Researcher: The target is a Pseudomonas peptidase inhibitor I78 family protein: MNNEEAKAALAKLIGCEYTEATKAEITKLTGRARVVGPTDASTMEIDESRIHVLAGGNGVITGFRFG

The starting antibody Fv, numbered sequentially along each chain, is: VH: QVQLVQSGAEVKKPGSSVKVSCKASGGSIDKSAIGWVRQAPGQGLEWVGSVVPRLNVINYARKFQGRVTITADKSSNIAYMELTSLRFEDTAVYYCARGMEEGINGVDLFDVGNLDVWGQGTTVTVSS VL: QSALTQPPSASGSPGQSVTISCTGTYNDIRGDNYVSWYQQHAGKVPKLMIFEFSKRPSGVPDRFSGSKSGNTASLTVSGLQAEDEADYYCSSLADNLGRLVFGGGTKLTVL

Folding the sequences together gives this model.
Amino acid sequence: MNNEEAKAALAKLIGCEYTEATKAEITKLTGRARVVGPTDASTMEIDESRIHVLAGGNGVITGFRFG
Amino acid sequence: QVQLVQSGAEVKKPGSSVKVSCKASGGSIDKSAIGWVRQAPGQGLEWVGSVVPRLNVINYARKFQGRVTITADKSSNIAYMELTSLRFEDTAVYYCARGMEEGINGVDLFDVGNLDVWGQGTTVTVSS
Amino acid sequence: QSALTQPPSASGSPGQSVTISCTGTYNDIRGDNYVSWYQQHAGKVPKLMIFEFSKRPSGVPDRFSGSKSGNTASLTVSGLQAEDEADYYCSSLADNLGRLVFGGGTKLTVL
Repeated sequence: MNNEEAKAALAKLIGCEYTEATKAEITKLTGRARVVGPTDASTMEIDESRIHVLAGGNGVITGFRFG
Repeated sequence: QVQLVQSGAEVKKPGSSVKVSCKASGGSIDKSAIGWVRQAPGQGLEWVGSVVPRLNVINYARKFQGRVTITADKSSNIAYMELTSLRFEDTAVYYCARGMEEGINGVDLFDVGNLDVWGQGTTVTVSS
Repeated sequence: QSALTQPPSASGSPGQSVTISCTGTYNDIRGDNYVSWYQQHAGKVPKLMIFEFSKRPSGVPDRFSGSKSGNTASLTVSGLQAEDEADYYCSSLADNLGRLVFGGGTKLTVL
């Protein structure tokens, strides 16, 4: 699954609340092990398969990025 | 085609507040993000914050947290930015701008980083 | 720091190509991050020229192109014309909370 396909698989999560369970759901939907939450620290490593969750201050998911 | 029309120029004293409006026509603000960007005289563009009205998601630049409030009224199709405790350095043109409308699998994407429609700008002058 | 660095000025003659750089910190310019380029003529509102590193909105001529390499995004203007004289700004996400940052801008002069 490439990143465009992964973004499409995750689109249904847009507008949902980000919770502790969201990382596991993303891994289930994409097969990707590395998921960074909206406020998580991330390594300086470049990994185009790593998924970053974008959210607002209210915890609502607005999108996803890869890197 | 969407247009963004902003409220008129304001002259304010230090310590006061200003509220700028941004009315959309030809489309709904509910379909995209609305960003606020300012430009001081002779200076570059500076992001202030954004709202995603459909999701009630609001984000502010760190510099403005505590002084700015961004809201949207979906029924009137108007976004607002209010800046309080005004200082001389807040003198700028304040723009609203819309993120590109985009969808995937029937789900709207809220693109906060690709501002494709801009309002005309609202000049705010802070002087004593 | 989440800062985007652009050269303050660039110049070229009509018909030439000019490349404007936008260099970020370690997370500003990589991946599918929202990297966009805006053109602003004096006294006018900004206009989106490039989004997602290299995509052109409808109506932007293909002599405007964007690319990235490492932590640097680039805007290339080929076949320079007098109307290309303007300020150019890059933008990117600063974090995963949807906070945007602009570069300091580049004044392009057509000689």

Modeller: Every structure and binding effect here is inferred by computation, not observed.

Researcher: What does heavy F110D with light L97I/G98D do?

Modeller: Heavy Phe110 rests on target Ile14, while light Leu97 and Gly98 graze the target around Ala55. The mutant ranks lower and has no reliable pose. Putting a charge beside a nonpolar residue may contribute.

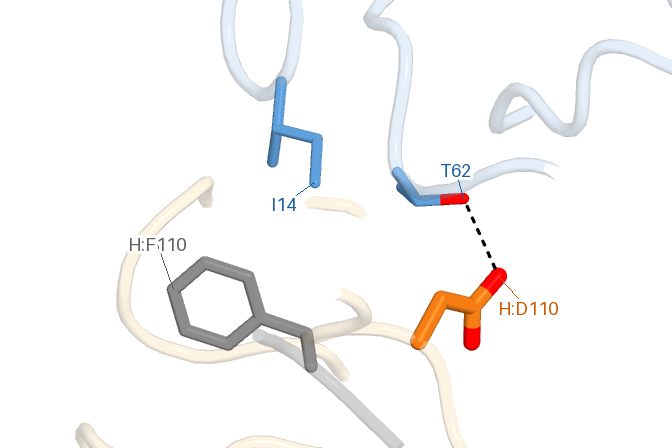
Heavy F110D near target Ile14 and Thr62, with the old side chain gray, the new orange and the target blue. Here and below, any dashes link polar atoms that lie close in one sampled model; the text goes by what most predictions agree on, which may be fewer bonds.

Researcher: And heavy D108V with light R30G?

Modeller: Heavy Asp108 brushes target Ile14, and light Arg30 sits near the similarly charged target Arg50. Predicted affinity falls. The valine still only brushes, the glycine makes no stable contact, and light Leu93 leaves target Arg65, perhaps outweighing any relief from repulsion.

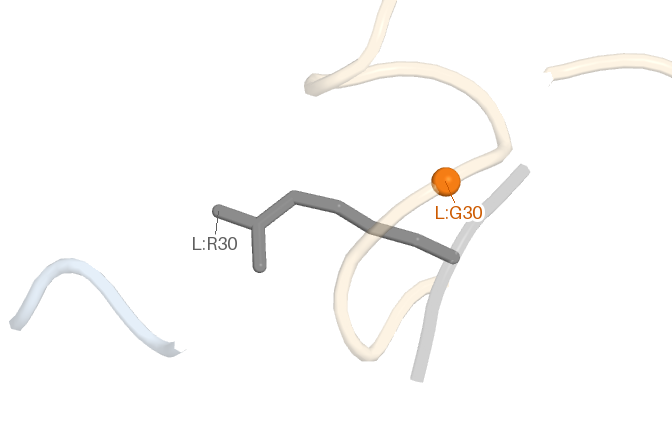
Light R30G, with the old binder laid onto the new pose.

Researcher: What about light D32P/Y34G/L93V/N96D?

Modeller: Light Asp32 hydrogen-bonds to target Arg65 and Phe66; light Tyr34, Leu93 and Asn96 together cover target Arg65, Leu54 and Pro38. This mutant is inferior by the score. In a shifted pose, the proline meets target Leu54 and the new aspartate forms a salt bridge with Arg65, but the glycine and valine disengage and some heavy-chain packing disappears. The bridge apparently cannot compensate.

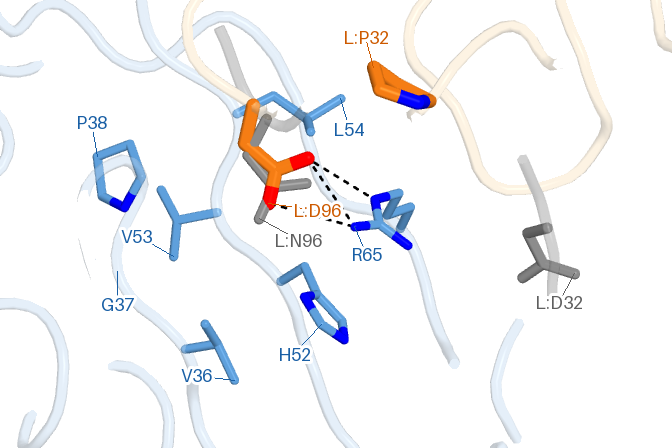
Light N96D/D32P near target Pro38, Leu54 and Arg65.

Researcher: How does light Y26V/D32L fare?

Modeller: Light Tyr26 has no lasting contact, and light Asp32 has those hydrogen bonds. Predicted affinity is about unchanged. The valine grazes target Met44 and the leucine loses the bonds, suggesting they are dispensable.

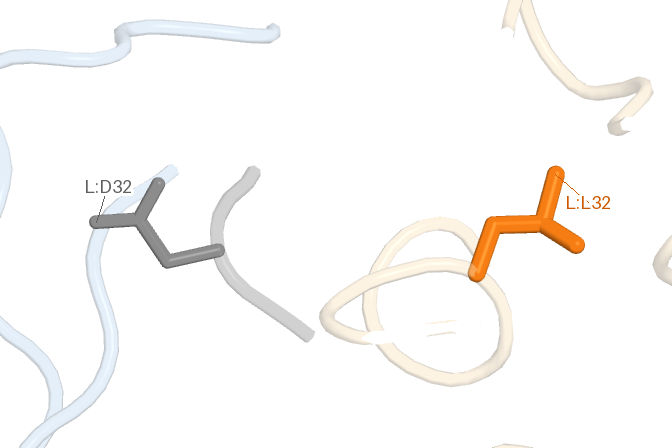
Light D32L, with the old binder superimposed on the new pose.

Researcher: And heavy L55W/D108E/F110D with light G31R?

Modeller: Heavy Leu55 lies against target Gly15, Val60 and Thr62, heavy Asp108 and Phe110 adjoin target Ile14, and light Gly31 skims target Glu48, Phe66 and Gly67. The mutant comes out behind in the prediction. Its pose is uncertain, so crowding by tryptophan or loss of the phenylalanine ring is only a guess.

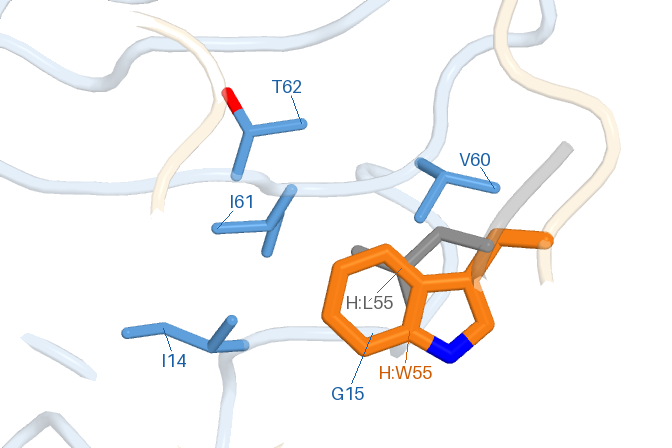
Heavy L55W near target Gly15, Val60 and Thr62.

Researcher: What of heavy D108G/F110M with light N96D/L97I?

Modeller: The heavy pair borders target Ile14 and the light pair target Pro38, with light Asn96 also bonding to target Ala55, backbone to backbone. Predicted affinity decreases. No dependable pose emerges, though flexible methionine may be a poor substitute for a flat ring.

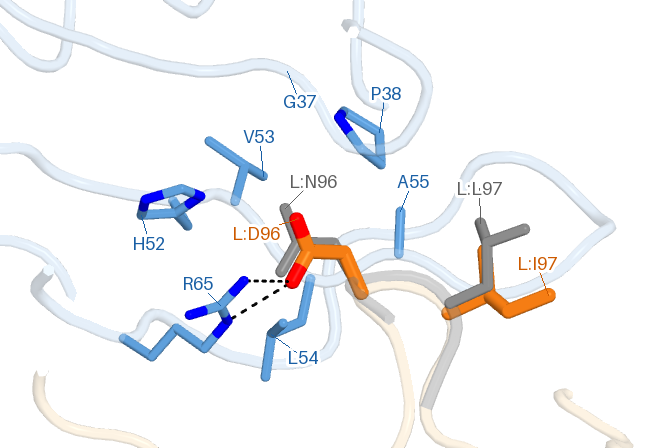
Light N96D/L97I near target Pro38, Leu54 and Ala55.

Researcher: And light D32L/N96A?

Modeller: Light Asp32 bonds to target Arg65 and Phe66; light Asn96 touches target Pro38, Leu54 and Ala55. The mutant ranks about level with the template, the best design so far. Alanine loses target Leu54 but keeps Pro38 and the Ala55 bond, which needs no side-chain amide. New contacts elsewhere, with target Glu4 and Glu48, may offset the losses.

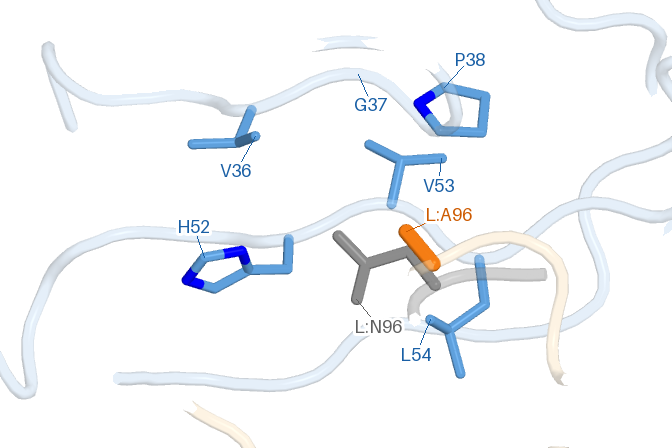
Light N96A near target Pro38, His52 and Leu54.

Researcher: What happens with heavy V57Y and light N96F/G98I?

Modeller: Heavy Val57 sits on target Val60 and Thr62, and both light residues adjoin target Ala55. Predicted affinity falls sharply, with no trustworthy pose. Every edit adds bulk, so crowding is plausible.

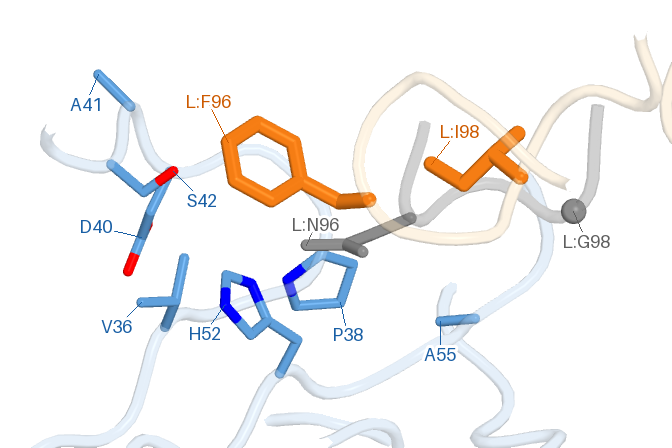
Light N96F/G98I laid onto the earlier pose, near target Pro38, His52 and Ala55.

Researcher: And heavy L109F/F110Y with light Y26F/G31F?

Modeller: Both heavy residues rest on target Ile14; the light pair has little contact. Predicted affinity rises, and this becomes the template. Heavy Phe109 spans target Lys7, Ala11, Ile14 and Phe64, while heavy Tyr110 keeps target Ile14 and adds a backbone bond to Thr62. The light pair stays peripheral, so fuller coverage of this largely nonpolar patch is the likeliest reason, though no edit is isolated.

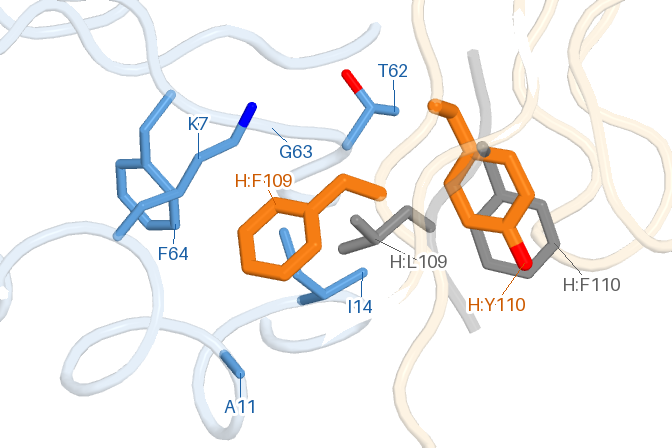
Heavy L109F/F110Y near target Lys7, Ala11, Ile14, Thr62 and Phe64.

Researcher: How about heavy Y110Q with light N96I?

Modeller: Heavy Tyr110 holds target Ile14 and Thr62, and light Asn96 bonds to target Ala55. The mutant ranks far lower and cannot be placed reliably. Losing the ring, or adding a branched side chain beside that bond, could be responsible.

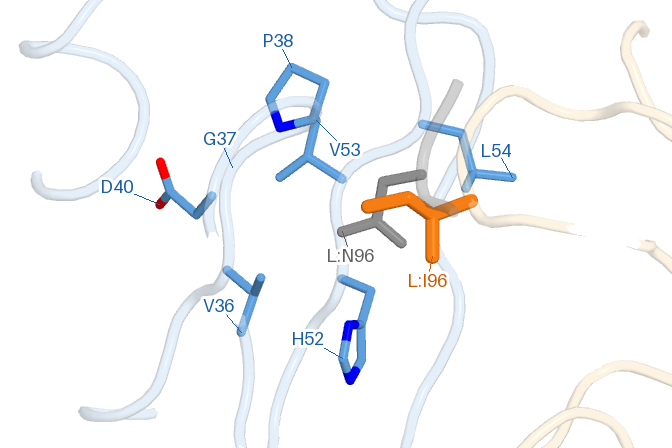
Light N96I near target Pro38, His52 and Leu54.

Researcher: And light D95Y/L97R?

Modeller: Light Asp95 has no stable contact; light Leu97 now lies against target Pro38 and Thr39. This mutant is far inferior by the score. The tyrosine finds no partner, the arginine merely grazes target Pro38, and light Asn96 loses its backbone bond. A long, charged side chain probably fits this loop poorly.

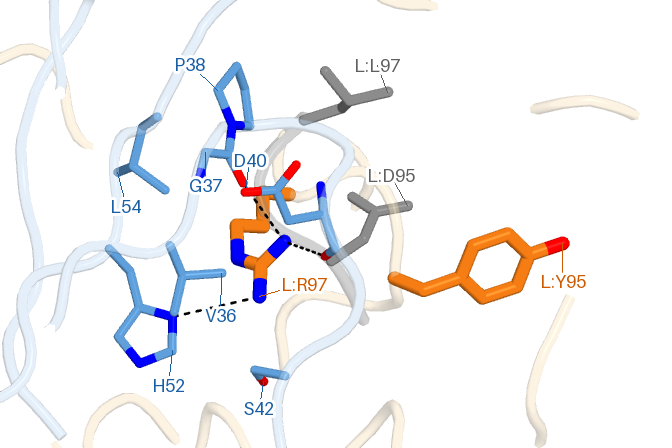
Light D95Y/L97R near target Pro38, Asp40 and Leu54.

Researcher: What does heavy G99T/G103V/D108F do?

Modeller: Neither glycine engages the target, and heavy Asp108 brushes target Ile14. The mutant comes out ahead in the prediction and becomes the template. Contacts are essentially unchanged and do not explain it; replacing glycines might stiffen the loop.

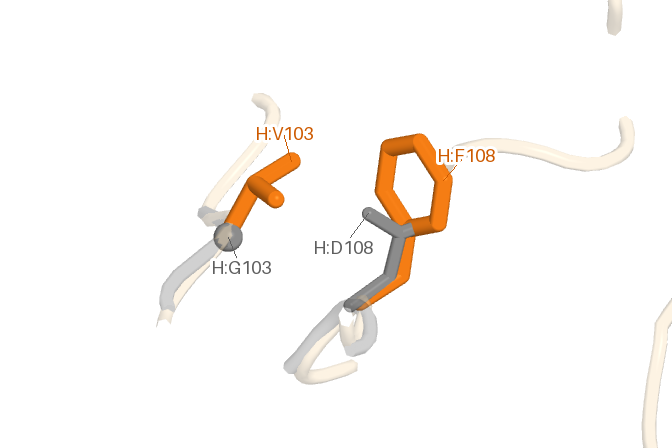
Heavy G103V/D108F in close-up.

Researcher: And heavy L55P/I104V with light F31I/L97Y?

Modeller: Heavy Leu55 covers target Gly15, Val60 and Thr62, and heavy Ile104 covers target Lys7 and Ala8. Light Phe31 skims target Gly67, and light Leu97 meets target Pro38 and Thr39. Predicted affinity decreases steeply. The proline keeps its partners and the tyrosine adds target Gly56 and Gly57, but the valine loses target Lys7 and heavy Tyr110 leaves target Ile14. Those losses may matter more than the gains.

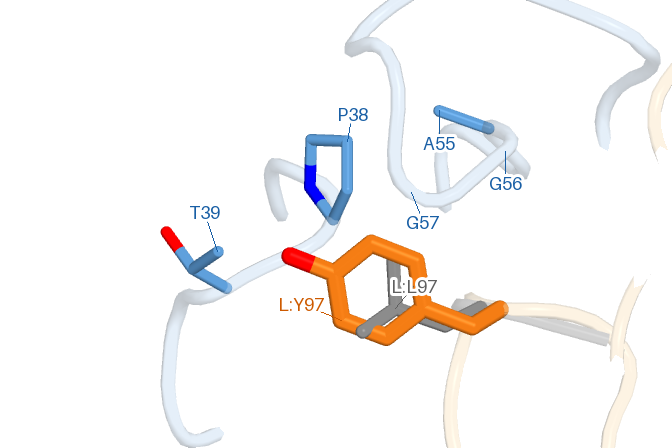
Light L97Y near target Pro38, Thr39, Gly56 and Gly57.

Researcher: What about heavy N114D with light F53V?

Modeller: Neither residue steadily touches the target. The mutant ranks higher and is the new template. Both replacements also lack contacts, but light Asn33 gains a hydrogen bond to target Glu48, suggesting an indirect effect.

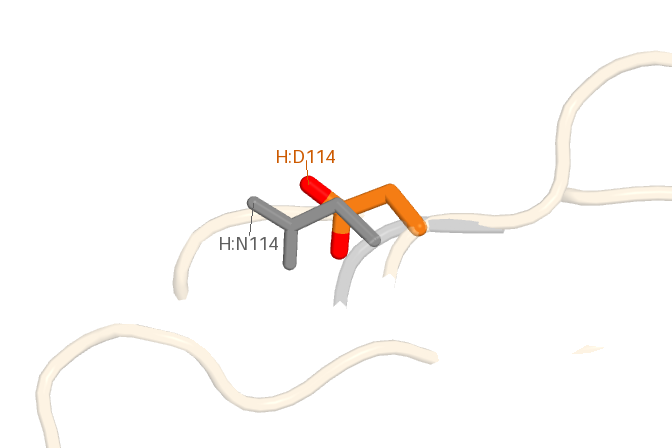
Heavy N114D in close-up.

Researcher: And heavy L55V with light F26L/G98A?

Modeller: Heavy Leu55 still covers target Gly15, Val60 and Thr62; light Phe26 and Gly98 graze target Met44 and Ala55, respectively. The mutant comes out far behind in the prediction. Valine keeps only target Gly15, perhaps for lack of reach. Both edited light residues disengage, light Asn96 loses target Leu54, and light Leu97 loses target Pro38.

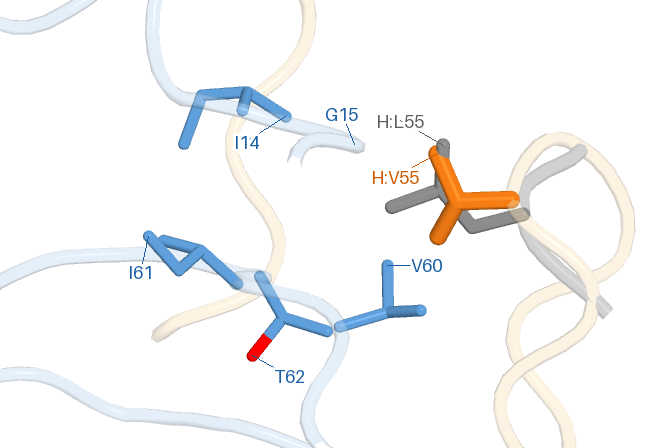
Heavy L55V near target Gly15, Val60 and Thr62.

Researcher: Which design is best overall?

Modeller: It carries heavy G99T/G103V/D108F/L109F/F110Y/N114D and light Y26F/G31F/F53V, and is far superior to the start by the score: VH: QVQLVQSGAEVKKPGSSVKVSCKASGGSIDKSAIGWVRQAPGQGLEWVGSVVPRLNVINYARKFQGRVTITADKSSNIAYMELTSLRFEDTAVYYCARTMEEVINGVFFYDVGDLDVWGQGTTVTVSS VL: QSALTQPPSASGSPGQSVTISCTGTFNDIRFDNYVSWYQQHAGKVPKLMIFEVSKRPSGVPDRFSGSKSGNTASLTVSGLQAEDEADYYCSSLADNLGRLVFGGGTKLTVL

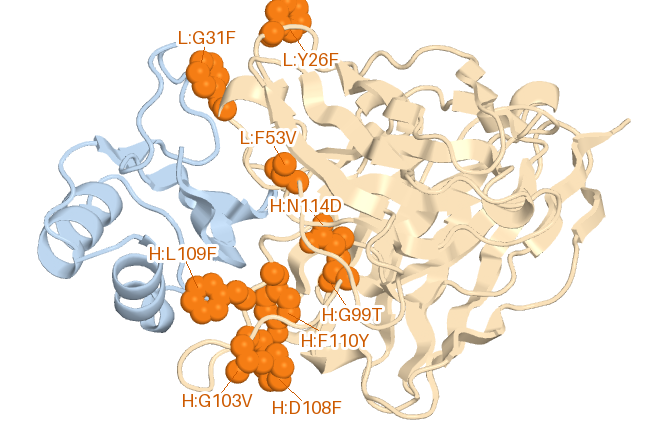
The final complex, with the target pale blue, the binder pale orange and changed side chains as orange spheres.

Researcher: What does this target want from a binder?

Modeller: The predictions favor aromatic rings at heavy 109 and 110, around target Ile14, Thr62 and Phe64. They favor keeping aliphatic heavy Leu55 and Val57 on target Val60 and Thr62, heavy Ile104 on target Lys7 and Ala8, and light Leu97 on target Pro38 and Thr39. In the final model, acidic heavy Glu102 and Asp111 pair with target Lys7, while light Tyr34 and Leu93 lie against target Arg65. Light 96 suits asparagine or alanine, with its backbone bonded to target Ala55, and light 32 tolerates leucine.

The predictions argue against removing the ring at heavy 110, placing bulky hydrophobic residues at light 96, or replacing heavy Leu55, light Leu97 or light Gly98. Because every mutant combines edits, each preference remains an inference.